The starting design was a helical minibinder of 93 residues, with its second, third and fourth helices set against an SsuA/THI5-like domain-containing protein from Actinomycetaceae. Every structure and binding effect here came from a prediction model, not a laboratory test.

Target: MFLKRLALPTLALGALVLGGCSSPAGQEAQDPTGGSENTANQVTLGLTYIPNVQFAPAYVGVEEGFFASEGADVKIRHHGSDEGLFTALFAGEEQMVVATGDEMAIARSQGMDLVSVGQYYAKYPVVVIVKEDSDIKTFADLRGHKVGLPGEFGSNWYGLLSALAAHNMSVNDIELTSIGFTQLAALQAGEVDAVVGFTNNDTVQFELANVGVRELEMSPAGELPLIGANVVTTSKFASQNPELVKAVLEGLRQAKQLCVDDPDKAVEVTQGYDPNLSAPGATDAAKATLLATNKLFEKDGEVTMRQDLDTWAAMLDFLATQDGLLADDIKLDETVTNDFVK

Starting binder: MERLEELMEELRELLAEIAEETGNRAVREESEYYDKIAADPKYDIETDAEYALNAKRNFQNQAPFNPEARSFGRTEEYQELMEELEEAYEEAQ

Folding the sequences together gives this model.
């Protein structure tokens, strides 16, 4: 008929709007005469980028009825590649978003009304990886070695800095090498002695390639004091809808538990969301990723949505030391709460 | 092989353009690394392509929980180029 795509040069005009127009949730709970409890309790849950098995708890929570049994009618919305993380949340098109701790803290420091209401990952996903036969046995053995990472930014960087500090080291003890996202190839070729990556992505890629590797102990205390992923909403939404927030969090907990107990089912459910899983071998790779991701859902053998407030405090202190990262001071008790977690 | 060389050159040019236009540090570091390995006689064109295809998988799998990976480049044009690269790489096997 007509495929009038507005010209992109004018997207700088900010008129687009298609975000609002494309609010494909054409189903708003608008019936004042007492729509069903499911209609009145709709939550659009925002997820980053595109469908991925790391989000299986969201898909499982919808498809297995875990949200509905708690009283929430959850709809999944992926942001794609160009949408801002919190854009739809502040437009009112999403009510809750899965985010990273640093993204949420940065946005809050800029004056955004955000609160972390639940844990998505119990552990920070960043690790340092060496070849199985490497002479590097402990984290301290990295001294004088080449360590590769995408660059001095983002999650890989924060994880490396935190781990160095936990071992009383600094970047001056190692030879940093920017390798982009080529961790598998660069380590395998010997361009670097170690790489920084995600335990549920980079380590899995080595496993799928049949390359023997080891992850170094990132902290003598067991875990890095950083928040890798969390569930975010506005303070306004949480205060006005406390039972709905509780329902979404408990539904996610039950869905994570199913992902741990029955990963084959979780991959099967994910196939309904991720068209890339139809390719040969894709479900086996997705399962390997999910098995590693499941370890990030657990702490001390338990799946919980409860956030570790000491870890949050430590992460906020860490981010404050990064020049220019936080626009303003932020307070722990305004940033994170367990009031909605069972 | 000639097709792989053409596509890898196009990829390096695309990433350099994106990095210049956006100031994105992740794109710039990736672009500079590909220039480094392309200049290294230790690596052949099939190895360069393998690095690029590995990087695509890695950034896409980090993107859910890594904002720098999400901000990587002009994804539609990049995705089309990487599909062509993967096809040419498989044909060269």
């Amino acid at each position: 008929m007509f495929l009038k795509r507005l010209a992109l040069p004018t997207l700088a005009l900010g008129a687009l709007v298609l975000g609002g127009c494309s609010s494909p949730a054409g189903q708003e709970a608008q019936d004042p005469t007492g729509g069903s409890e499911n209609t009145a309790n709709q939550v659009t849950l925002g997820l980053t980028y595109i469908p991925n098995v790391q989000f299986a708890p969201a898909y499982v929570g919808v498809e297995e009825g875990f949200f509905a049994s708690e009283g929430a009618d959850v709809k999944i919305r992926h942001h794609g590649s160009d949408e801002g993380l919190f854009t739809a949340l502040f437009a009112g098109e999403e009510q809750m978003v899965v985010a990273t701790g640093d993204e949420m803290a940065i946005a809050r420091s800029q004056g955004m009304d955000l609160v972390s209401v639940g844990q998505y990952y119990a552990k920070y996903p960043v690790v340092v990886i060496v070849k199985e036969d490497s002479d590097i046995k402990t984290f301290a053995d990295l001294r004088g070695h080449k360590v590769g990472l995408p660059g001095e930014f983002g999650s890989n960087w924060y994880g490396l800095l935190s781990a160095l500090a936990a071992h009383n080291m600094s970047v001056n003890d190692i030879e940093l090498t920017s390798i982009g996202f080529t961790q598998l190839a660069a380590l395998q070729a010997g361009e670097v002695d170690a790489v920084v990556g995600f335990t549920n992505n980079d380590t899995v890629q080595f496993e799928l390639a049949n390359v023997g590797v080891r992850e170094l102990e990132m902290s003598p205390a067991g875990e890095l004091p950083l928040i890798g992923a969390n569930v975010v909403t506005t303070s306004k939404f949480a205060s006005q809808n406390p039972e709905l927030v509780k329902a979404v969090l408990e539904g996610l907990r039950q869905a994570k538990q199913l992902c741990v107990d029955d990963p084959d089912k979780a991959v099967e459910v994910t196939q309904g969301y991720d068209p890339n899983l139809s390719a040969p071998g894709a479900t086996d790779a997705a399962k390997a990723t999910l098995l590693a991701t499941n370890k990030l859902f657990e702490k001390d053998g338990e799946v919980t949505m409860r956030q570790d407030l000491d870890t949050w405090a430590a992460m906020l202190d860490f981010l404050a030391t990064q020049d220019g990262l936080l626009a303003d001071d932020i307070k722990l008790d305004e940033t994170v709460t367990n009031d909605f977690v069972k | 092989m000639e097709r792989l060389e053409e596509l890898m050159e196009e990829l390096r040019e695309l990433l350099a353009e994106i990095a210049e236009e956006t100031g994105n540090r992740a794109v710039r570091e990736e672009s500079e690394y590909y220039d480094k390995i392309a200049a290294d006689p230790k690596y052949d064109i099939e190895t360069d392509a393998e690095y690029a295809l590995n990087a695509k998988r890695n950034f896409q799998n980090q993107a859910p929980f890594n904002p720098e990976a999400r901000s990587f480049g002009r994804t539609e044009e990049y995705q089309e180029l990487m599909e062509e690269l993967e096809e040419a790489y498989e044909e060269a096997q």

Helix 2 lay along target F153 and S178 to T182. The end of helix 3 placed binder F65 among target F55, V98, Y120 and Y121, and R70 on helix 4 formed a salt bridge with target E103. Each mutant was built on the best design so far, the baseline, and all edited positions are the binder's.

The first mutant combined K to N at position 36, R to M at 57, Q to L at 60 and E to G at 68, and predicted affinity fell. Binder Q60 had rested against target Y49, and binder E68 against target F153, whereas their replacements only grazed the target. Positions 36 and 57 had little contact either way. The lost packing, or a flexible glycine in helix 4, may have been the cost.

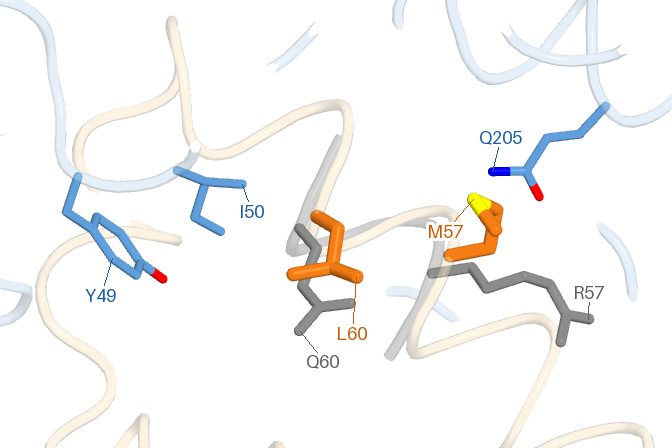
Q to L at position 60 and R to M at 57, old side chains in gray and new in orange, with target Y49, I50 and Q205 in blue. In every panel, a dashed line is a polar contact in that particular model; the discussion ignores those that don't recur across predictions.

Judged against the baseline, R to K at position 25, E to Q at 29, P to I at 67 and E to M at 68 diminished predicted binding. Binder K25 lacked arginine's hydrogen bond to the target E152 backbone, and Q29 lost both the hydrogen bond to target S178 and contact with target F153. Positions 67 and 68 kept their partners, so the visible losses were mostly on helix 2.

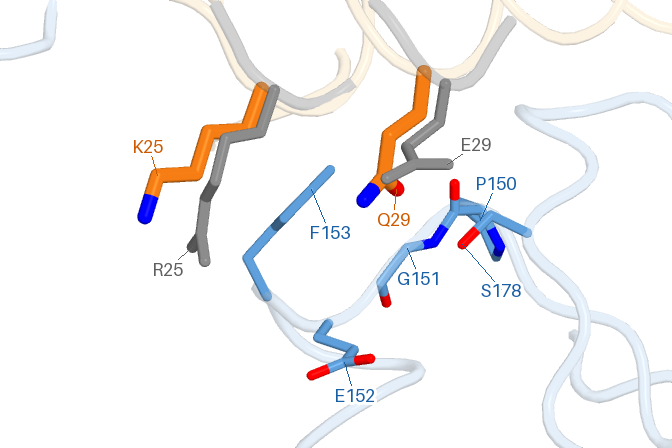
E to Q at position 29 and R to K at 25, beside target E152, F153 and S178.

For P to F at position 64 with S to V at 71, the call was that predicted binding went down. Binder P64 had touched target N52 and F55 and made a backbone hydrogen bond to target T48. Phenylalanine gave up that bond and reached target V98, Y120 and Y121, while binder F65 lost target F55 and Y120. Position 71 had no steady contact before or after, and the contacts did not settle which edit hurt.

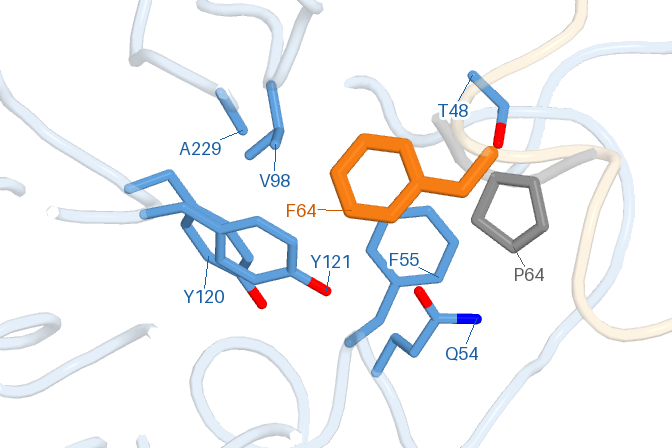
P to F at position 64, among target T48, F55, V98, Y120 and Y121.

With E to N at position 30, A to T at 55, A to Q at 69 and R to Q at 70, the binder was predicted to hold the target far less firmly. Neutral Q70 lost the salt bridge to target E103 and the contact with target Y49, plausibly a major cost. Binder T55 also loosened from target T182, while positions 30 and 69 stayed on target F181.

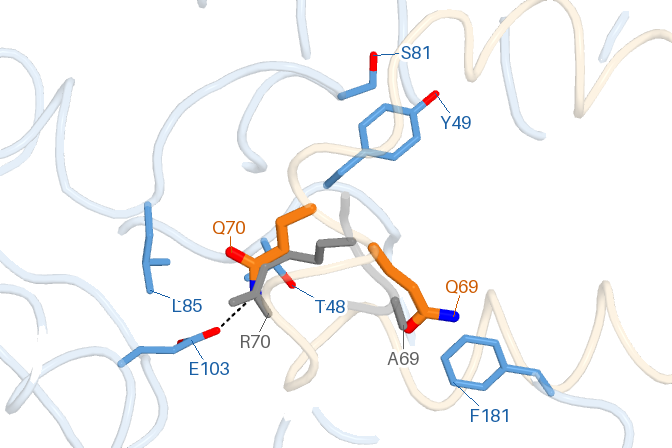
R to Q at position 70 and A to Q at 69, with target T48, Y49, E103 and F181.

Y to I at position 33 plus Y to F at 51 came out better than the baseline in the prediction. Binder I33 kept tyrosine's contacts with target I179 and T182 and added target E191. Binder F51 gave up a hydrogen bond to the target A185 backbone but lay against target L184, A185 and Q188. This fairly nonpolar stretch may suit purely hydrophobic side chains, though neither edit was tested alone. Both were carried forward.

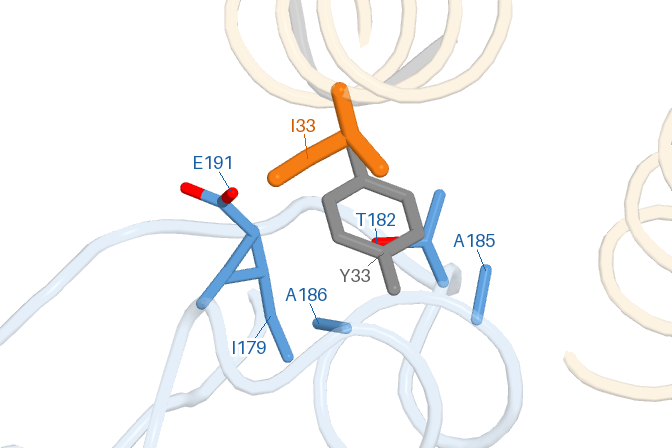
Y to I at position 33, with the old binder laid onto the new pose, near target I179, T182 and E191.

The next mutant had E to M at position 30 and F to E at 65, and computed affinity decreased relative to the new baseline. Binder M30 spread from target T182 onto G180 and F181. Binder E65 kept the backbone hydrogen bond to target S155 but lost the ring's contacts with target F55, V98 and Y120. Burying a charge in such an aromatic pocket was probably unfavorable.

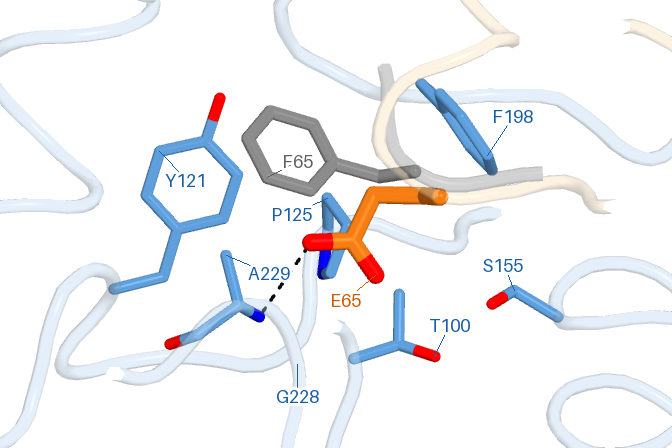
F to E at position 65, among target T100, Y121, S155, F198 and A229.

Set against the baseline, R to Q at position 57 and F to I at 59 made essentially no difference to predicted binding, and neither was kept. Binder Q57 settled against target Q205, which arginine had only brushed. Binder I59 touched target F181 as phenylalanine had, suggesting that this contact did not need a ring.

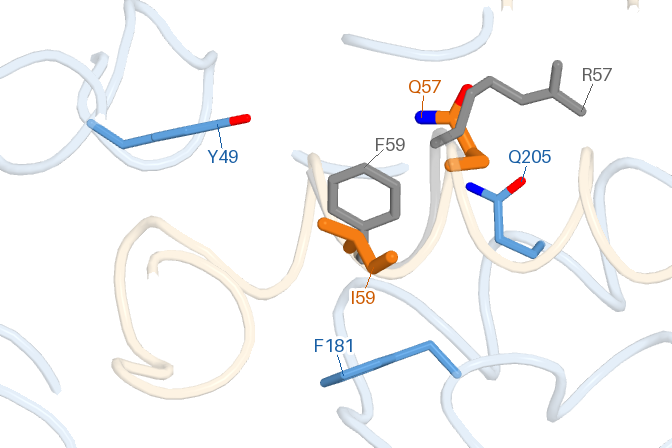
F to I at position 59 and R to Q at 57, with target Y49, F181 and Q205.

The call on E to P at position 30, F to E at 51, F to M at 65 and R to L at 74 was a large drop in predicted binding. Binder E51 lost target L184 and Q188, and binder M65 lost target V98, T100, F198 and the hydrogen bond to S155. Binder P30 hardly reached target T182 and may have strained helix 2, since proline cannot donate a backbone hydrogen bond. Position 74 stayed peripheral.

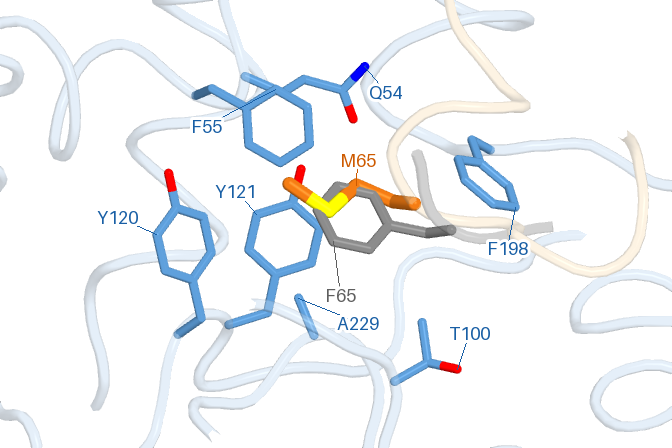
F to M at position 65, among target F55, Y120, Y121 and F198.

With E to Q at position 30, A to G at 55, F to N at 65 and R to E at 74, the modelled grip was much weaker. Binder N65 hydrogen-bonded to target Q54 but abandoned much of the pocket, binder G55 lost target T182, and binder R70 lost its salt bridge. New contacts from binder Q30 to target G180 and F181, and from binder E74 to target I50 and S81, apparently could not compensate.

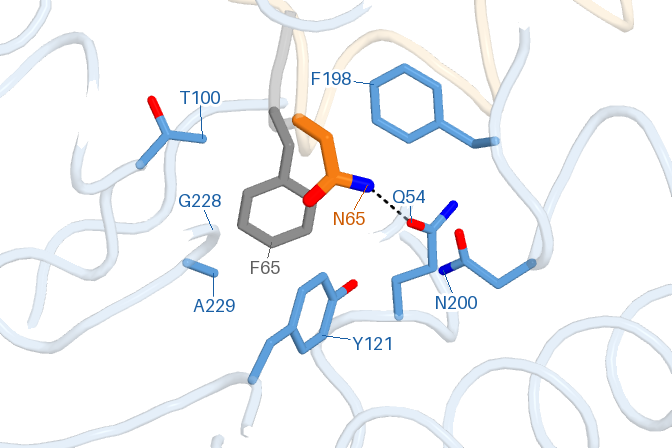
F to N at position 65, with target Q54, Y121 and F198.

I to F at position 37 with P to N at 64 was computed to be worse than the baseline. Binder F37 extended from target A185 to A189. Binder N64 kept the bond to target T48 and traded contact with target N52 for a hydrogen bond to the target I50 backbone. Those changes did not obviously explain the decline, although binder F51 slipped off target L184.

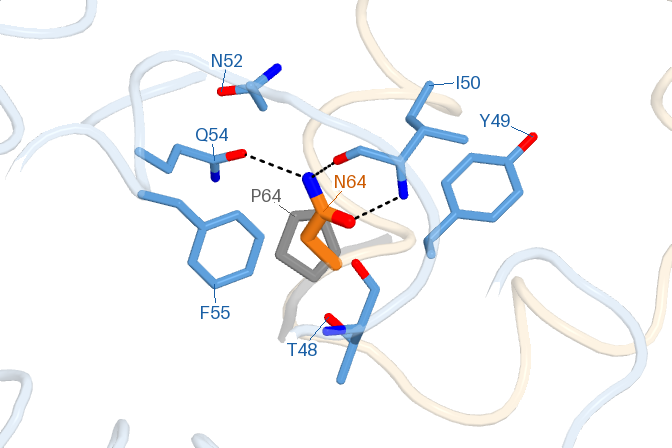
P to N at position 64, beside target T48, I50, N52 and F55.

A mutant with E to D at position 29 and N to Q at 58 roughly matched the baseline in predicted affinity and was not kept. Binder D29 added a hydrogen bond to target S178. The longer Q58 bonded to the backbone of target Q183 and L184 instead of F181, which looked like an even exchange.

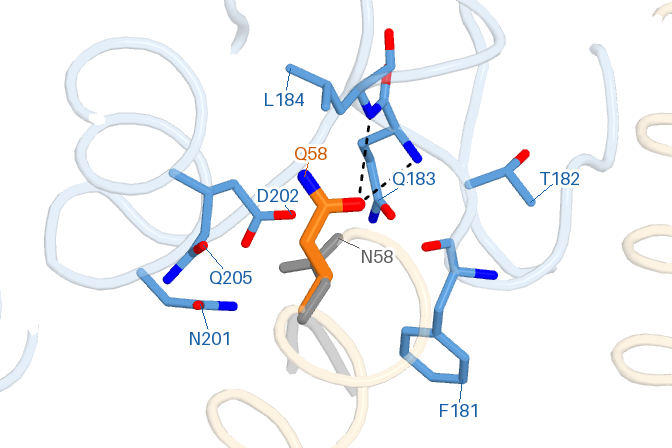
N to Q at position 58, with target F181, Q183, L184 and N201.

Compared with the baseline, R to P at position 25, E to I at 30, F to R at 59 and P to F at 64 weakened predicted binding. Binder F64 again traded the bond to target T48 for the aromatic pocket. Binder I30 moved from target T182 to F181, where binder R59 also sat, and P25 lost a faint contact with target E152. A helical proline or a charge at 59 could have been responsible, but neither was isolated.

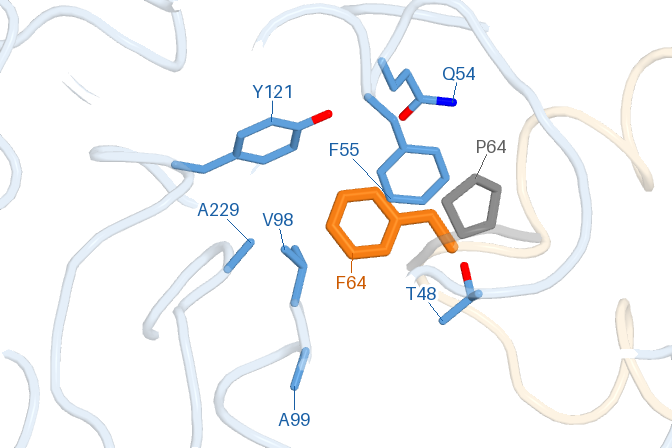
P to F at position 64, among target F55, V98, Y121 and A229.

For E to A at position 29, I to A at 33, N to S at 58 and R to Y at 70, predicted binding was down. Binder A29 kept its neighbors, but A33 no longer reached target I179 or E191. Binder S58 swapped its bond to target F181 for bonds to target N201 and D202, and binder Y70 bonded to target T48 and Y49 without the salt bridge. The lost bulk at 33 and charge at 70 seemed the likeliest causes.

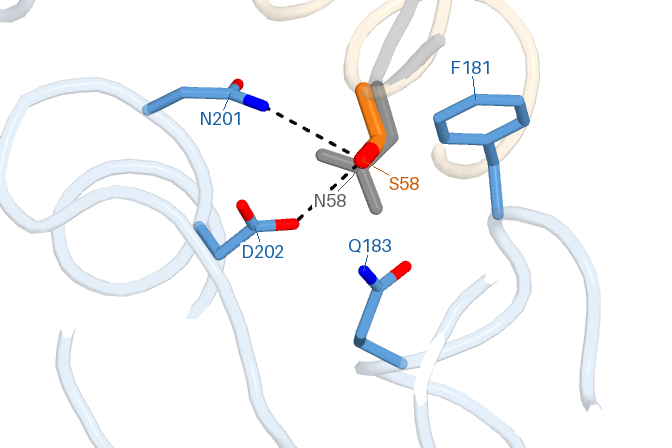
N to S at position 58, near target F181, N201 and D202.

With Y to L at position 34, F to A at 59, P to F at 64 and S to T at 71, the binder was predicted to hold the target more firmly. Binder F64 left target T48 and N52 to sit against target F55, V98, A99, T100, Y120 and A229, while binder F65 lay toward target Y121, P125 and F198. Binder L34 and A59 kept target T182 and F181 respectively, and binder T71 now skimmed target Y49, S81 and D82. Since F64 had also appeared in losing mutants, any benefit from the paired rings probably depended on the accompanying edits. All four were carried forward.

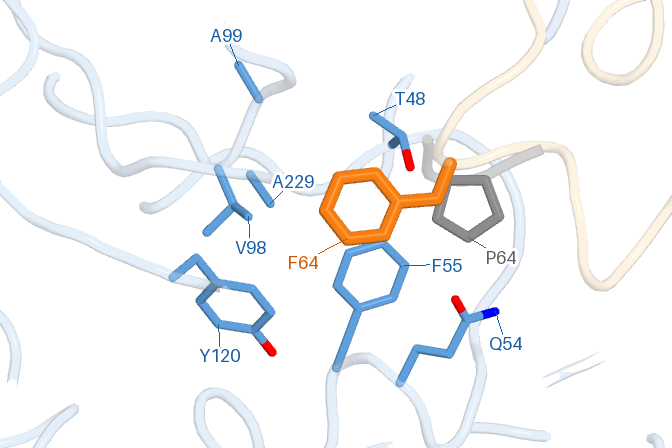
P to F at position 64, among target F55, V98, A99, Y120 and A229.

Another mutant carried E to M at position 30, F to D at 65, T to V at 71 and A to E at 92, and expected affinity fell below the updated baseline. Binder D65 retained only target T100 and F198, again suggesting that a carboxylate suited the pocket poorly. Binder M30 lost the bond to the target F181 backbone, V71 lost threonine's light contacts, and R70 lost its salt bridge. Position 92 stayed off the interface.

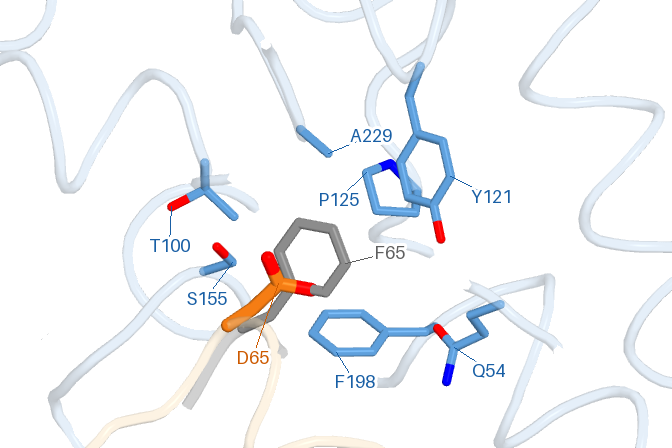
F to D at position 65, with target T100, Y121, S155 and F198.

Judged against the baseline, E to D at positions 21 and 29, N to F at 54 and A to N at 63 greatly diminished predicted binding. Binder D21 lost target F2, but D29 kept target S178 and I179. Binder F54 spread from target L184 to Q183 and Q205, and binder N63 added hydrogen bonds to target T48 and Y49. The contacts did not explain so large a drop.

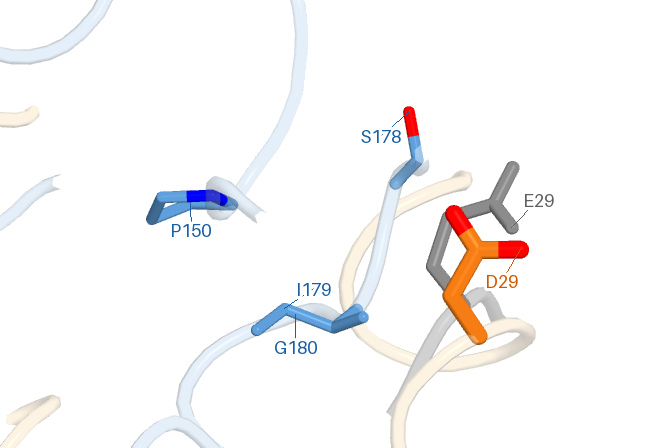
E to D at position 29, beside target S178 and I179.

The call for E to N at position 30 with R to P at 70 was that predicted binding fell sharply. Binder N30 preserved glutamate's contacts with target F181 and T182. Binder P70 touched target Y49 and S81 but lost the salt bridge to target E103, and the whole pose shifted. Proline was the likelier culprit, removing a charge and perhaps distorting helix 4.

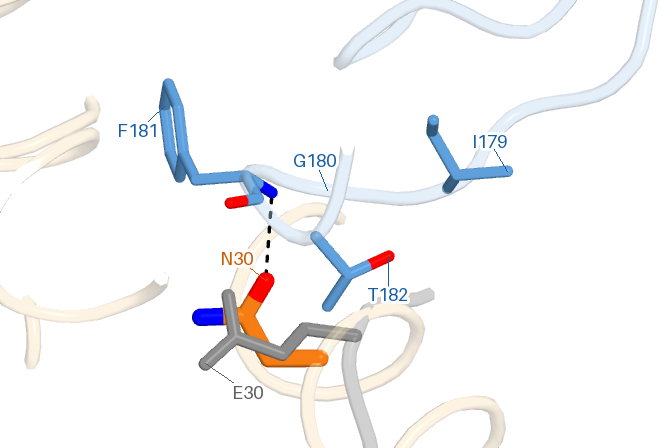
E to N at position 30, beside target G180, F181 and T182.

The best design overall carried Y to I at position 33, Y to L at 34, Y to F at 51, F to A at 59, P to F at 64 and S to T at 71. It was predicted to bind far better than the start, and its interface was modelled with confidence.

Final binder: MERLEELMEELRELLAEIAEETGNRAVREESEILDKIAADPKYDIETDAEFALNAKRNAQNQAFFNPEARTFGRTEEYQELMEELEEAYEEAQ

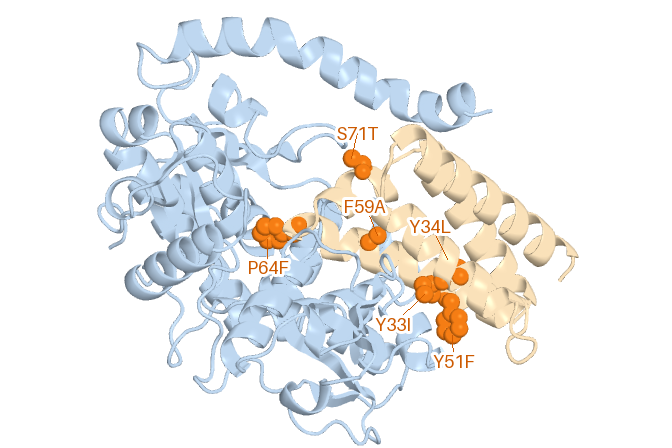
The whole final complex, with the target in pale blue, the binder in pale orange and side chains that differ from the start as orange spheres.

Because edits always came in groups, the lessons for single positions are inferences. The predictions favored phenylalanine at binder position 65, in the pocket around target Y121 and F198, and every mutant with a charged, polar or flexible replacement lost ground. A second phenylalanine at 64 covered target F55, V98 and Y120, but came out ahead only alongside binder L34, A59 and T71. Arginine was favored at 70, opposite target E103.

Along target I179 to A189, the predictions favored hydrophobic side chains at binder positions 33, 34 and 51, with alanine enough at 59. Binder E30, N58, N61 and Q62 supplied hydrogen bonds, and every mutant that replaced E30 did worse, though each had other edits too. The modelled results argued against prolines at 25, 30 or 70, acids at 51 or 65, shrinking position 33 to alanine, and giving up the positive charge at 70.